# Single mutations in a helical minibinder against an MpsC domain protein

## The starting design and its placement

The starting design was a 68-residue minibinder, modelled with its second and third helices lying against a largely helical surface of the target. That target was the Na+-translocating membrane potential-generating system MpsC domain-containing protein from Chamaesiphon. Every structure and outcome described here was computed, and none was measured.

Target sequence: MVNAELTVGQLERKLSQKLQALYKEKLGHRPSQITCKLFDQKVVIIIEDSITPTEQLLLATGDNRLAEQVRSNLDEAIAPYIRETIEQILEAKVEDLLIDATIETGRMAIVTVLADNPIARKIEATPKGKKLPKASAIPFS

Starting binder sequence: SSSKEIMKEILEYLKKNDPFAYEVAVKTINRIRARSGGGGDDDDVDKKILLLLLAFFFDVLRRLRRRQ

On the binder's second helix, Phe20 sat among target Lys26, Leu27, Leu74, Ala77, Ile78 and Tyr81, and Val24 rested against target Asn73 and Leu74. Binder Thr28 and Arg31 hydrogen-bonded to target Asn73, while binder Lys27 and Arg31 formed salt bridges with target Glu76. Binder Ile32 touched target Leu66.

On the third helix, binder Lys48, Leu51, Leu52, Ala55 and Phe56 covered a mostly nonpolar patch made of target Thr54, Leu57, Leu58, Thr61, Leu66 and Val70. Binder Asp59 hydrogen-bonded to target Thr54, and binder Arg63 lay over target Leu27 and Gly28.

In each round, a script introduced a mutation into the current lead, the best design up to that point, and the variant was compared with that lead. All mutation names refer to binder residues.

## Round 1: Arg63Gln

Arg63Gln, near the end of the third helix, scored below the starting design. The arginine had lain against target Leu27 and Gly28. Glutamine stayed against Gly28 but exchanged the packing with Leu27 for a hydrogen bond to its backbone. In this design, the new bond apparently did not repay the loss of the longer, charged side chain, and the lead was unchanged.

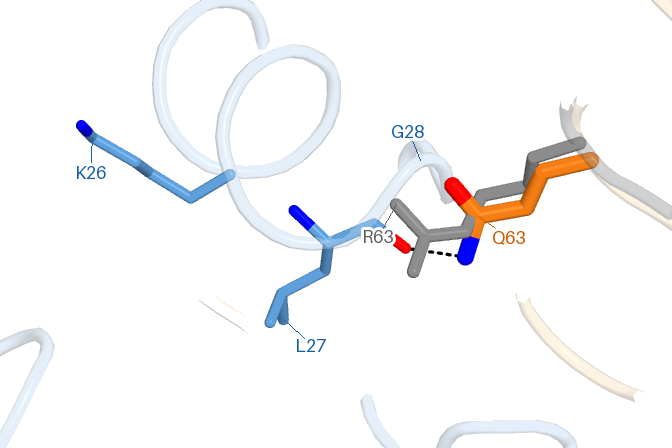
Arg63Gln beside target Lys26, Leu27 and Gly28, with the old side chain in gray, the new one in orange and target residues in blue. These views use one predicted model apiece and draw its polar contacts as dashes; a bond that most other predictions lack is treated as absent in the text.

## Round 2: Arg63Ser

With Arg63Ser, the variant came out behind in the prediction. Serine only grazed target Gly28 and lost Leu27 altogether. Its side chain was probably too short to cover the surface that arginine had reached, so the mutation was dropped.

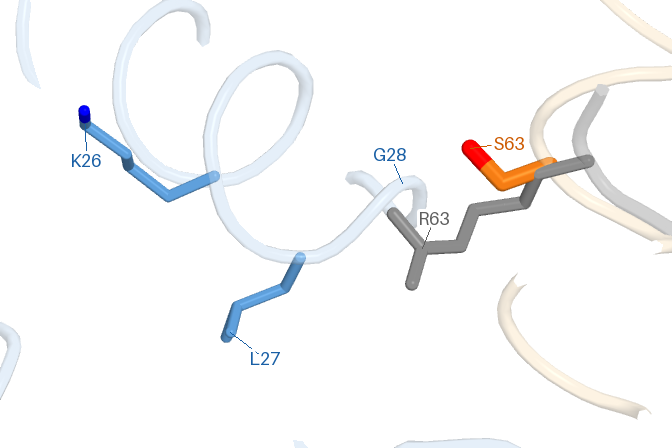
Arg63Ser with target Lys26, Leu27 and Gly28.

## Round 3: Arg63Tyr

Arg63Tyr scored far below the current lead. The variant could not be placed on the target with confidence, leaving no reliable contacts to compare with those of arginine at target Leu27 and Gly28. A broad, rigid ring may fit poorly where a flexible chain can bend along the surface. Arginine was kept.

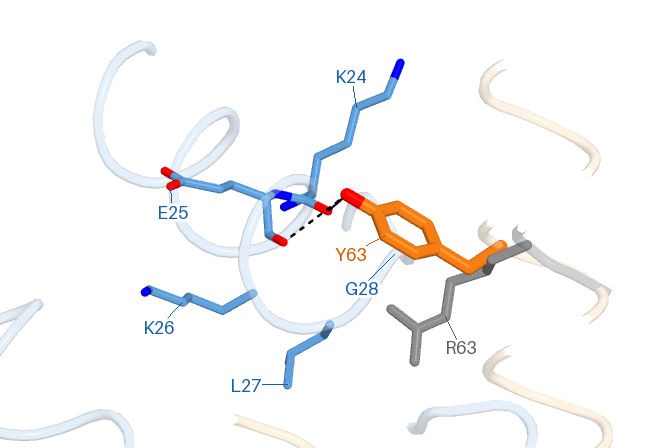
Arg63Tyr with target Lys24, Glu25, Lys26, Leu27 and Gly28.

## Round 4: Ala55Arg

The Ala55Arg variant, altered in the middle of the third helix, came out far behind in the prediction. Alanine had nestled against target Thr54, Leu57 and Leu58, whereas the arginine variant had no dependable binding position. A methyl group lets helices approach closely, and a long, charged side chain probably found neither room nor a polar partner among the leucines. Alanine remained.

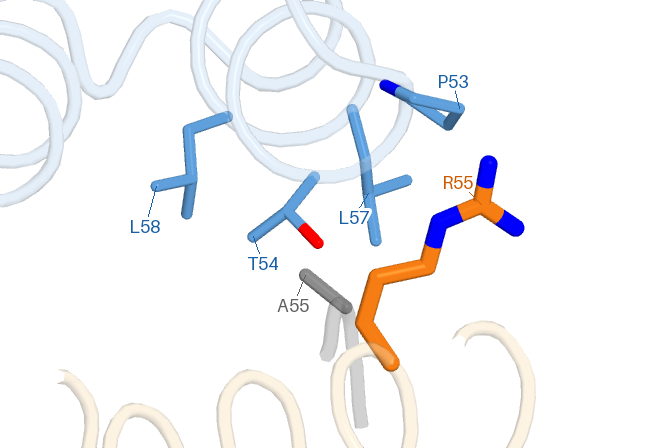
Ala55Arg with target Pro53, Thr54, Leu57 and Leu58.

## Round 5: Arg35Glu

Arg35Glu, at the end of the second helix, scored above the current lead. The arginine had merely brushed target Gln69. Glutamate hydrogen-bonded to Gln69 and formed a salt bridge with target Arg65, while binder Arg31 picked up a hydrogen bond to target Ser72.

The likely explanation was charge complementarity: a positive side chain near the target's Arg65 had given way to a negative one that could pair with it. This variant became the current lead.

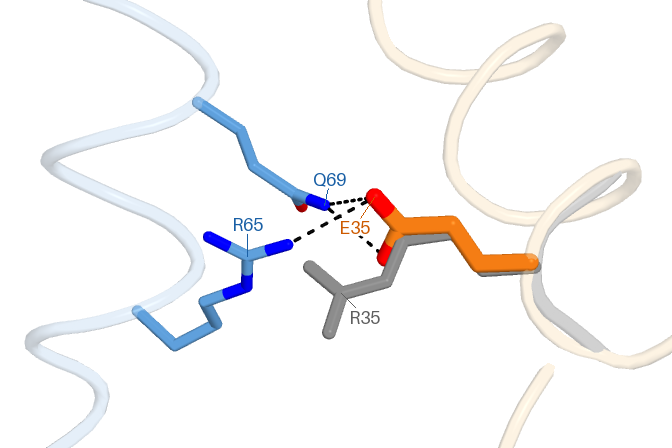
Arg35Glu with target Arg65 and Gln69.

## Round 6: Lys15Glu

Lys15Glu, in the first helix, scored level with the current lead. Neither lysine nor glutamate made a lasting contact with the target. With no partner across the interface, the reversal of charge seemed to matter little, and it was not carried forward.

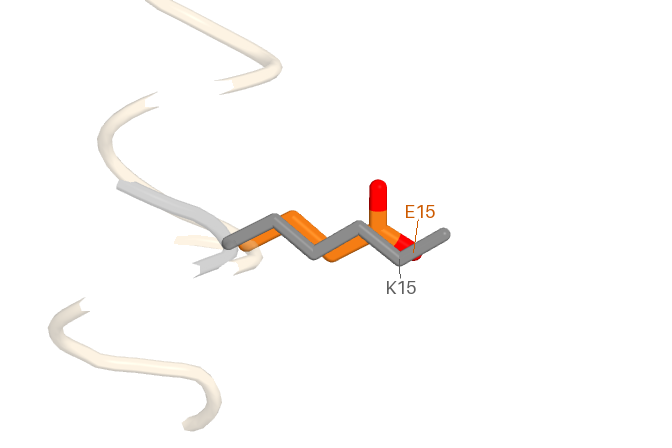
Lys15Glu, with no target residue near enough to be drawn.

## Round 7: Arg63Met

The prediction put Arg63Met behind the current lead. In the model of that lead, Arg63 lay against target Leu27 and Gly28 and also hydrogen-bonded to the Leu27 backbone. Methionine retained only the Gly28 contact, and further along the helix binder Lys48 came away from target Leu66.

Methionine is long and flexible, but its side chain cannot donate a hydrogen bond to a backbone carbonyl. The result suggested that reach alone was insufficient here and that a polar tip also helped. The lead kept its arginine.

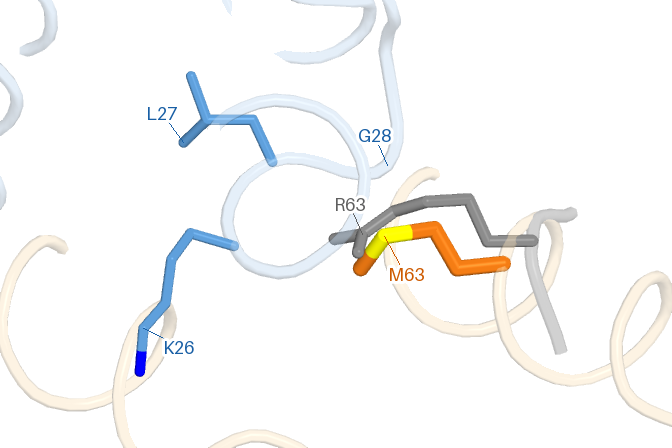
Arg63Met with target Lys26, Leu27 and Gly28.

## Round 8: Arg31Glu

Arg31Glu, on the second helix, came out ahead in the prediction. The arginine had hydrogen-bonded to target Ser72 and Asn73 and formed a salt bridge with target Glu76. Of these, glutamate kept only the bond to Asn73. However, binder Lys27 recovered its salt bridge with Glu76, which had been present at the start but was missing from the current lead.

Because the mutated residue itself lost contacts, its own interactions did not explain the gain. One possibility was that Arg31 and Lys27, a helical turn apart, had repelled each other and competed for Glu76, and that glutamate left the lysine better placed. The design carrying Arg31Glu + Arg35Glu became the current lead.

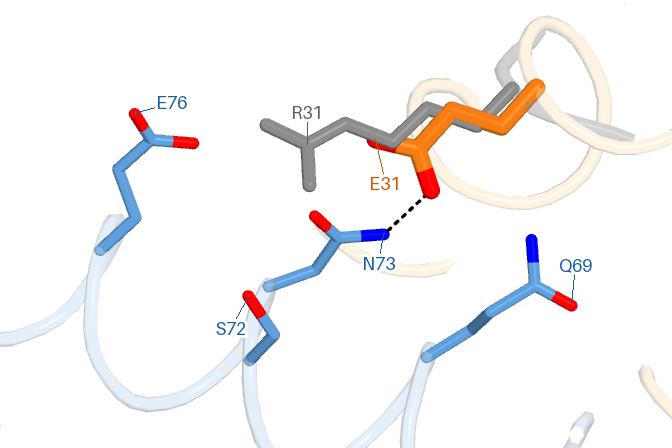
Arg31Glu with target Gln69, Ser72, Asn73 and Glu76.

## Round 9: Glu23Asp

Glu23Asp left the prediction essentially unchanged. Although this position belonged to the second helix, neither acid engaged the target consistently. Shortening the side chain preserved its charge and removed no steady contact, which probably accounted for the tie. Glutamate stayed.

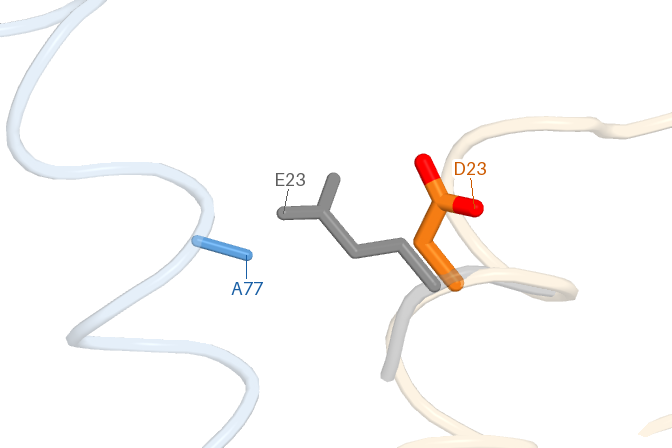
Glu23Asp with target Ala77.

## Round 10: Glu31Lys

Glu31Lys scored below the current lead. The hydrogen bond from glutamate to target Asn73 disappeared, and lysine made only a glancing contact with target Ser72. Binder Phe20 gained contact with target Leu74, but binder Lys27 again lost its salt bridge to target Glu76.

Glutamate had thus come out ahead of both arginine and lysine at position 31. This fitted the idea that a positive charge there unsettled Lys27, although the lost bond to Asn73 may also have counted against lysine. Glu31 was retained.

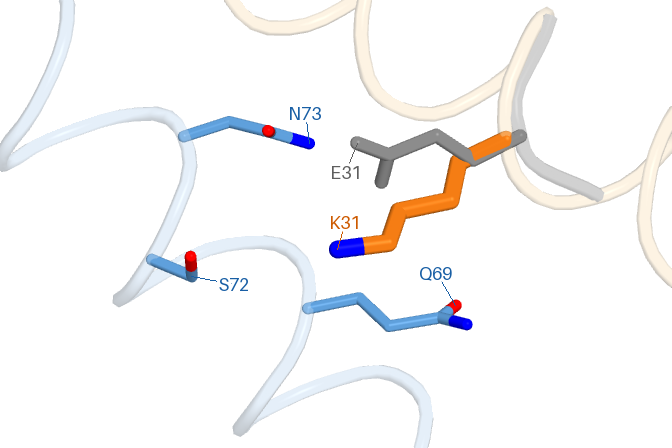
Glu31Lys with target Gln69, Ser72 and Asn73.

## Round 11: Val24Glu

Val24Glu fell far behind the current lead in the prediction. Valine, on the second helix, had fitted against target Asn73 and Leu74, and with glutamate the complex could no longer be modelled reliably. Burying a carboxylate beside a leucine would strip it of water without supplying a countercharge, a plausible cause of so large a drop. The mutation was discarded.

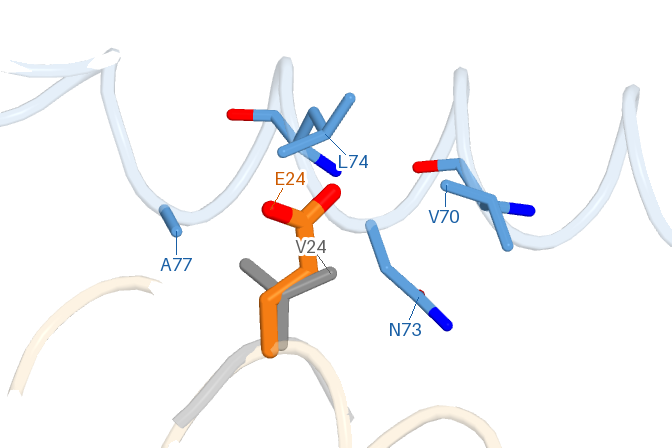
Val24Glu, with the variant laid onto the earlier design's pose, beside target Val70, Asn73, Leu74 and Ala77.

## Round 12: Leu52Tyr

On the third helix, Leu52Tyr scored far below the current lead. Leucine had made a nonpolar contact with target Leu66, but the tyrosine variant yielded no trustworthy placement. The larger ring may have crowded the junction between the helices or forced its hydroxyl into nonpolar surroundings. Leucine was kept.

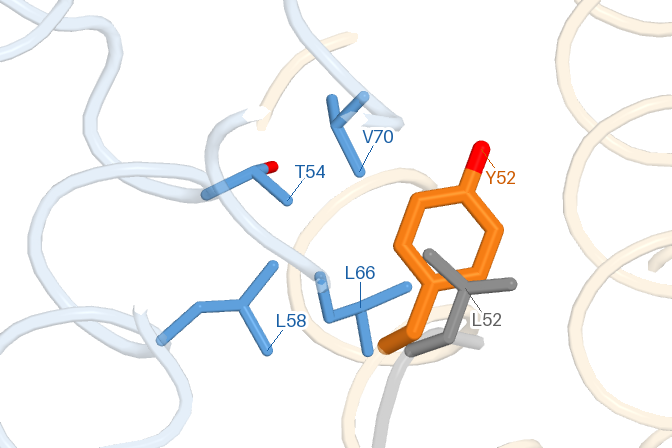
Leu52Tyr with target Thr54, Leu58, Leu66 and Val70.

## Round 13: Met7Ile

Met7Ile came out neither ahead nor behind. This first-helix position had no persistent contact with the target before or after the mutation. Exchanging one hydrophobic residue for another away from the interface appeared to be tolerated, and the lead stayed as it was.

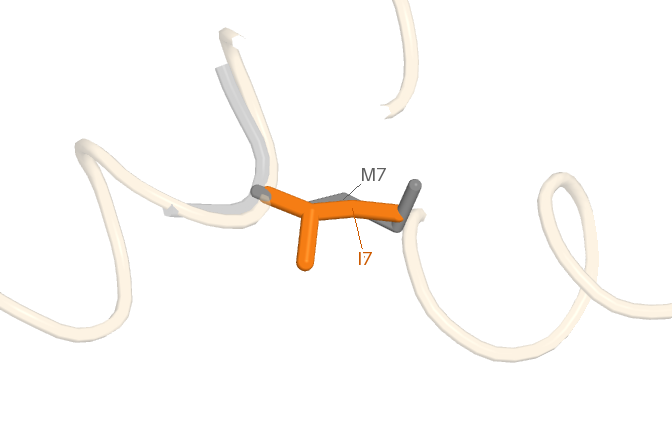
Met7Ile, with no target residue close enough to appear.

## Round 14: Arg63Gln

Arg63Gln, now made in the lead carrying Arg31Glu + Arg35Glu, scored about the same as that lead. As in round 1, arginine lay against target Leu27 and Gly28, while glutamine touched Gly28 and hydrogen-bonded to the Leu27 backbone.

The same local exchange had scored below the starting design, so these contacts could not explain the difference between the rounds. The altered second helix may have made the binder less dependent on position 63. Glutamine offered no advantage, however, and was not adopted.

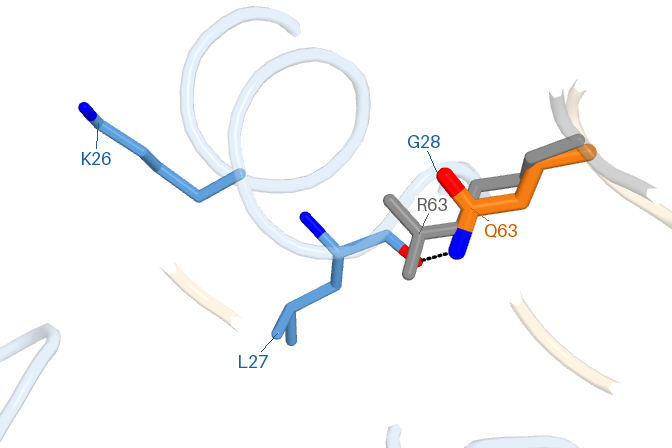
Arg63Gln in the later lead, with target Lys26, Leu27 and Gly28.

## Round 15: Phe56Tyr

The Phe56Tyr variant came out behind in the prediction. Both rings, projecting from the third helix, lay against target Thr54 and Val70, but with tyrosine present binder Leu52 lost its contact with target Leu66. The added hydroxyl gained no hydrogen bond to the target and may have disturbed the neighbouring nonpolar packing. Phenylalanine remained.

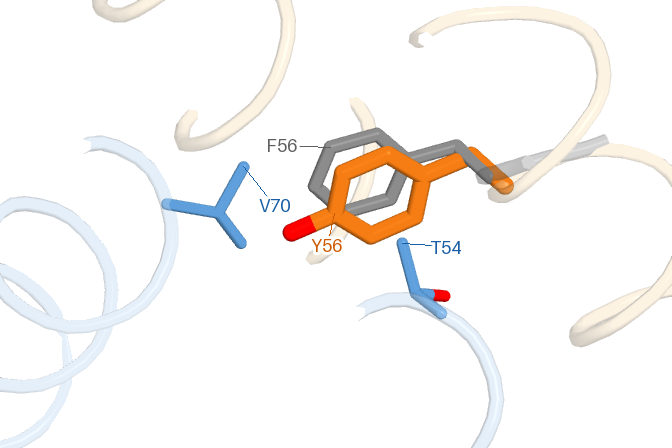
Phe56Tyr with target Thr54 and Val70.

## Round 16: Ile32Leu

Ile32Leu, on the second helix, scored on a par with the current lead. Leucine rested against target Leu66 just as isoleucine had. The two residues share their size and hydrophobic character, and the site seemed indifferent to where the chain branched. The lead kept isoleucine.

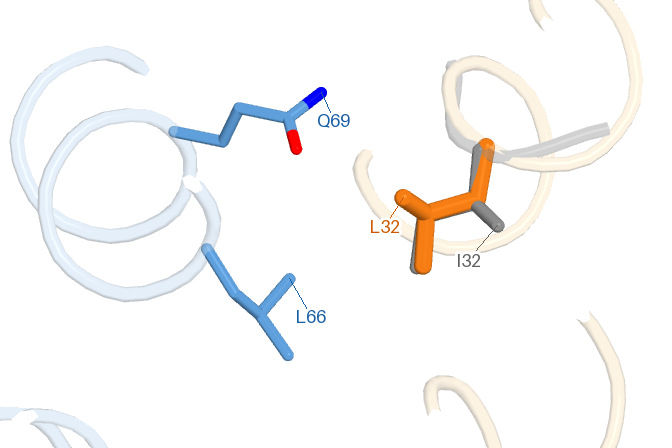
Ile32Leu with target Leu66 and Gln69.

## The final design: Arg31Glu + Arg35Glu

The best design overall was the lead established in round 8. It scored far above the starting design, and its interface was predicted with confidence. Each of its mutations had come out ahead when added, although Arg31Glu was tested only with Glu35 already present.

Final binder sequence: SSSKEIMKEILEYLKKNDPFAYEVAVKTINEIRAESGGGGDDDDVDKKILLLLLAFFFDVLRRLRRRQ

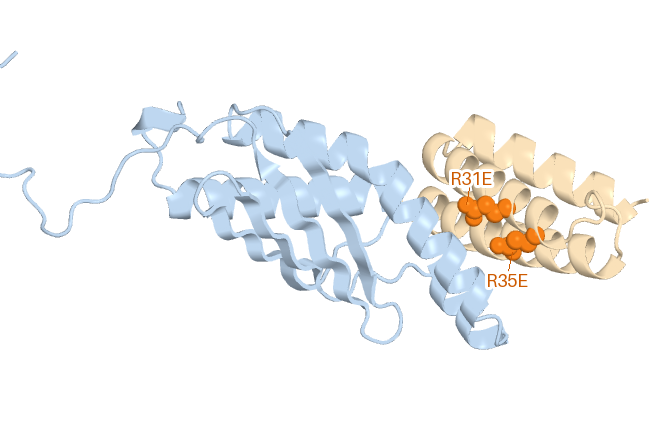
The whole final complex, with the target in pale blue, the binder in pale orange and the side chains that differ from the start as orange spheres.

## What the predictions favor against this target

The predictions favored a close-fitting nonpolar core. On the binder, this meant a compact hydrophobic residue at 24 against target Leu74, a small one at 55 against target Thr54, Leu57 and Leu58, leucine at 52 against target Leu66, and phenylalanine at 56 against target Thr54 and Val70. Either isoleucine or leucine served at 32. Binder Phe20, Leu51, Thr28 and Asp59 also held contacts in the final model, but were never varied.

Along the polar edge, the predictions favored glutamate at binder position 35, paired with target Arg65 and Gln69, and glutamate at 31, bonded to target Asn73, with binder Lys27 bridging to target Glu76. Position 63, beside target Leu27 and Gly28, did best with a long, flexible hydrogen-bond donor: arginine, which glutamine matched only in the later lead.

The choices to avoid, on these predictions, were above all glutamate at 24, arginine at 55 and tyrosine at 52 or 63. Tyrosine at 56, serine or methionine at 63 and a positive charge at 31 or 35 were also disfavored. The mutations tried at 7, 15 and 23, which had no steady target contacts, made no appreciable difference to predicted binding.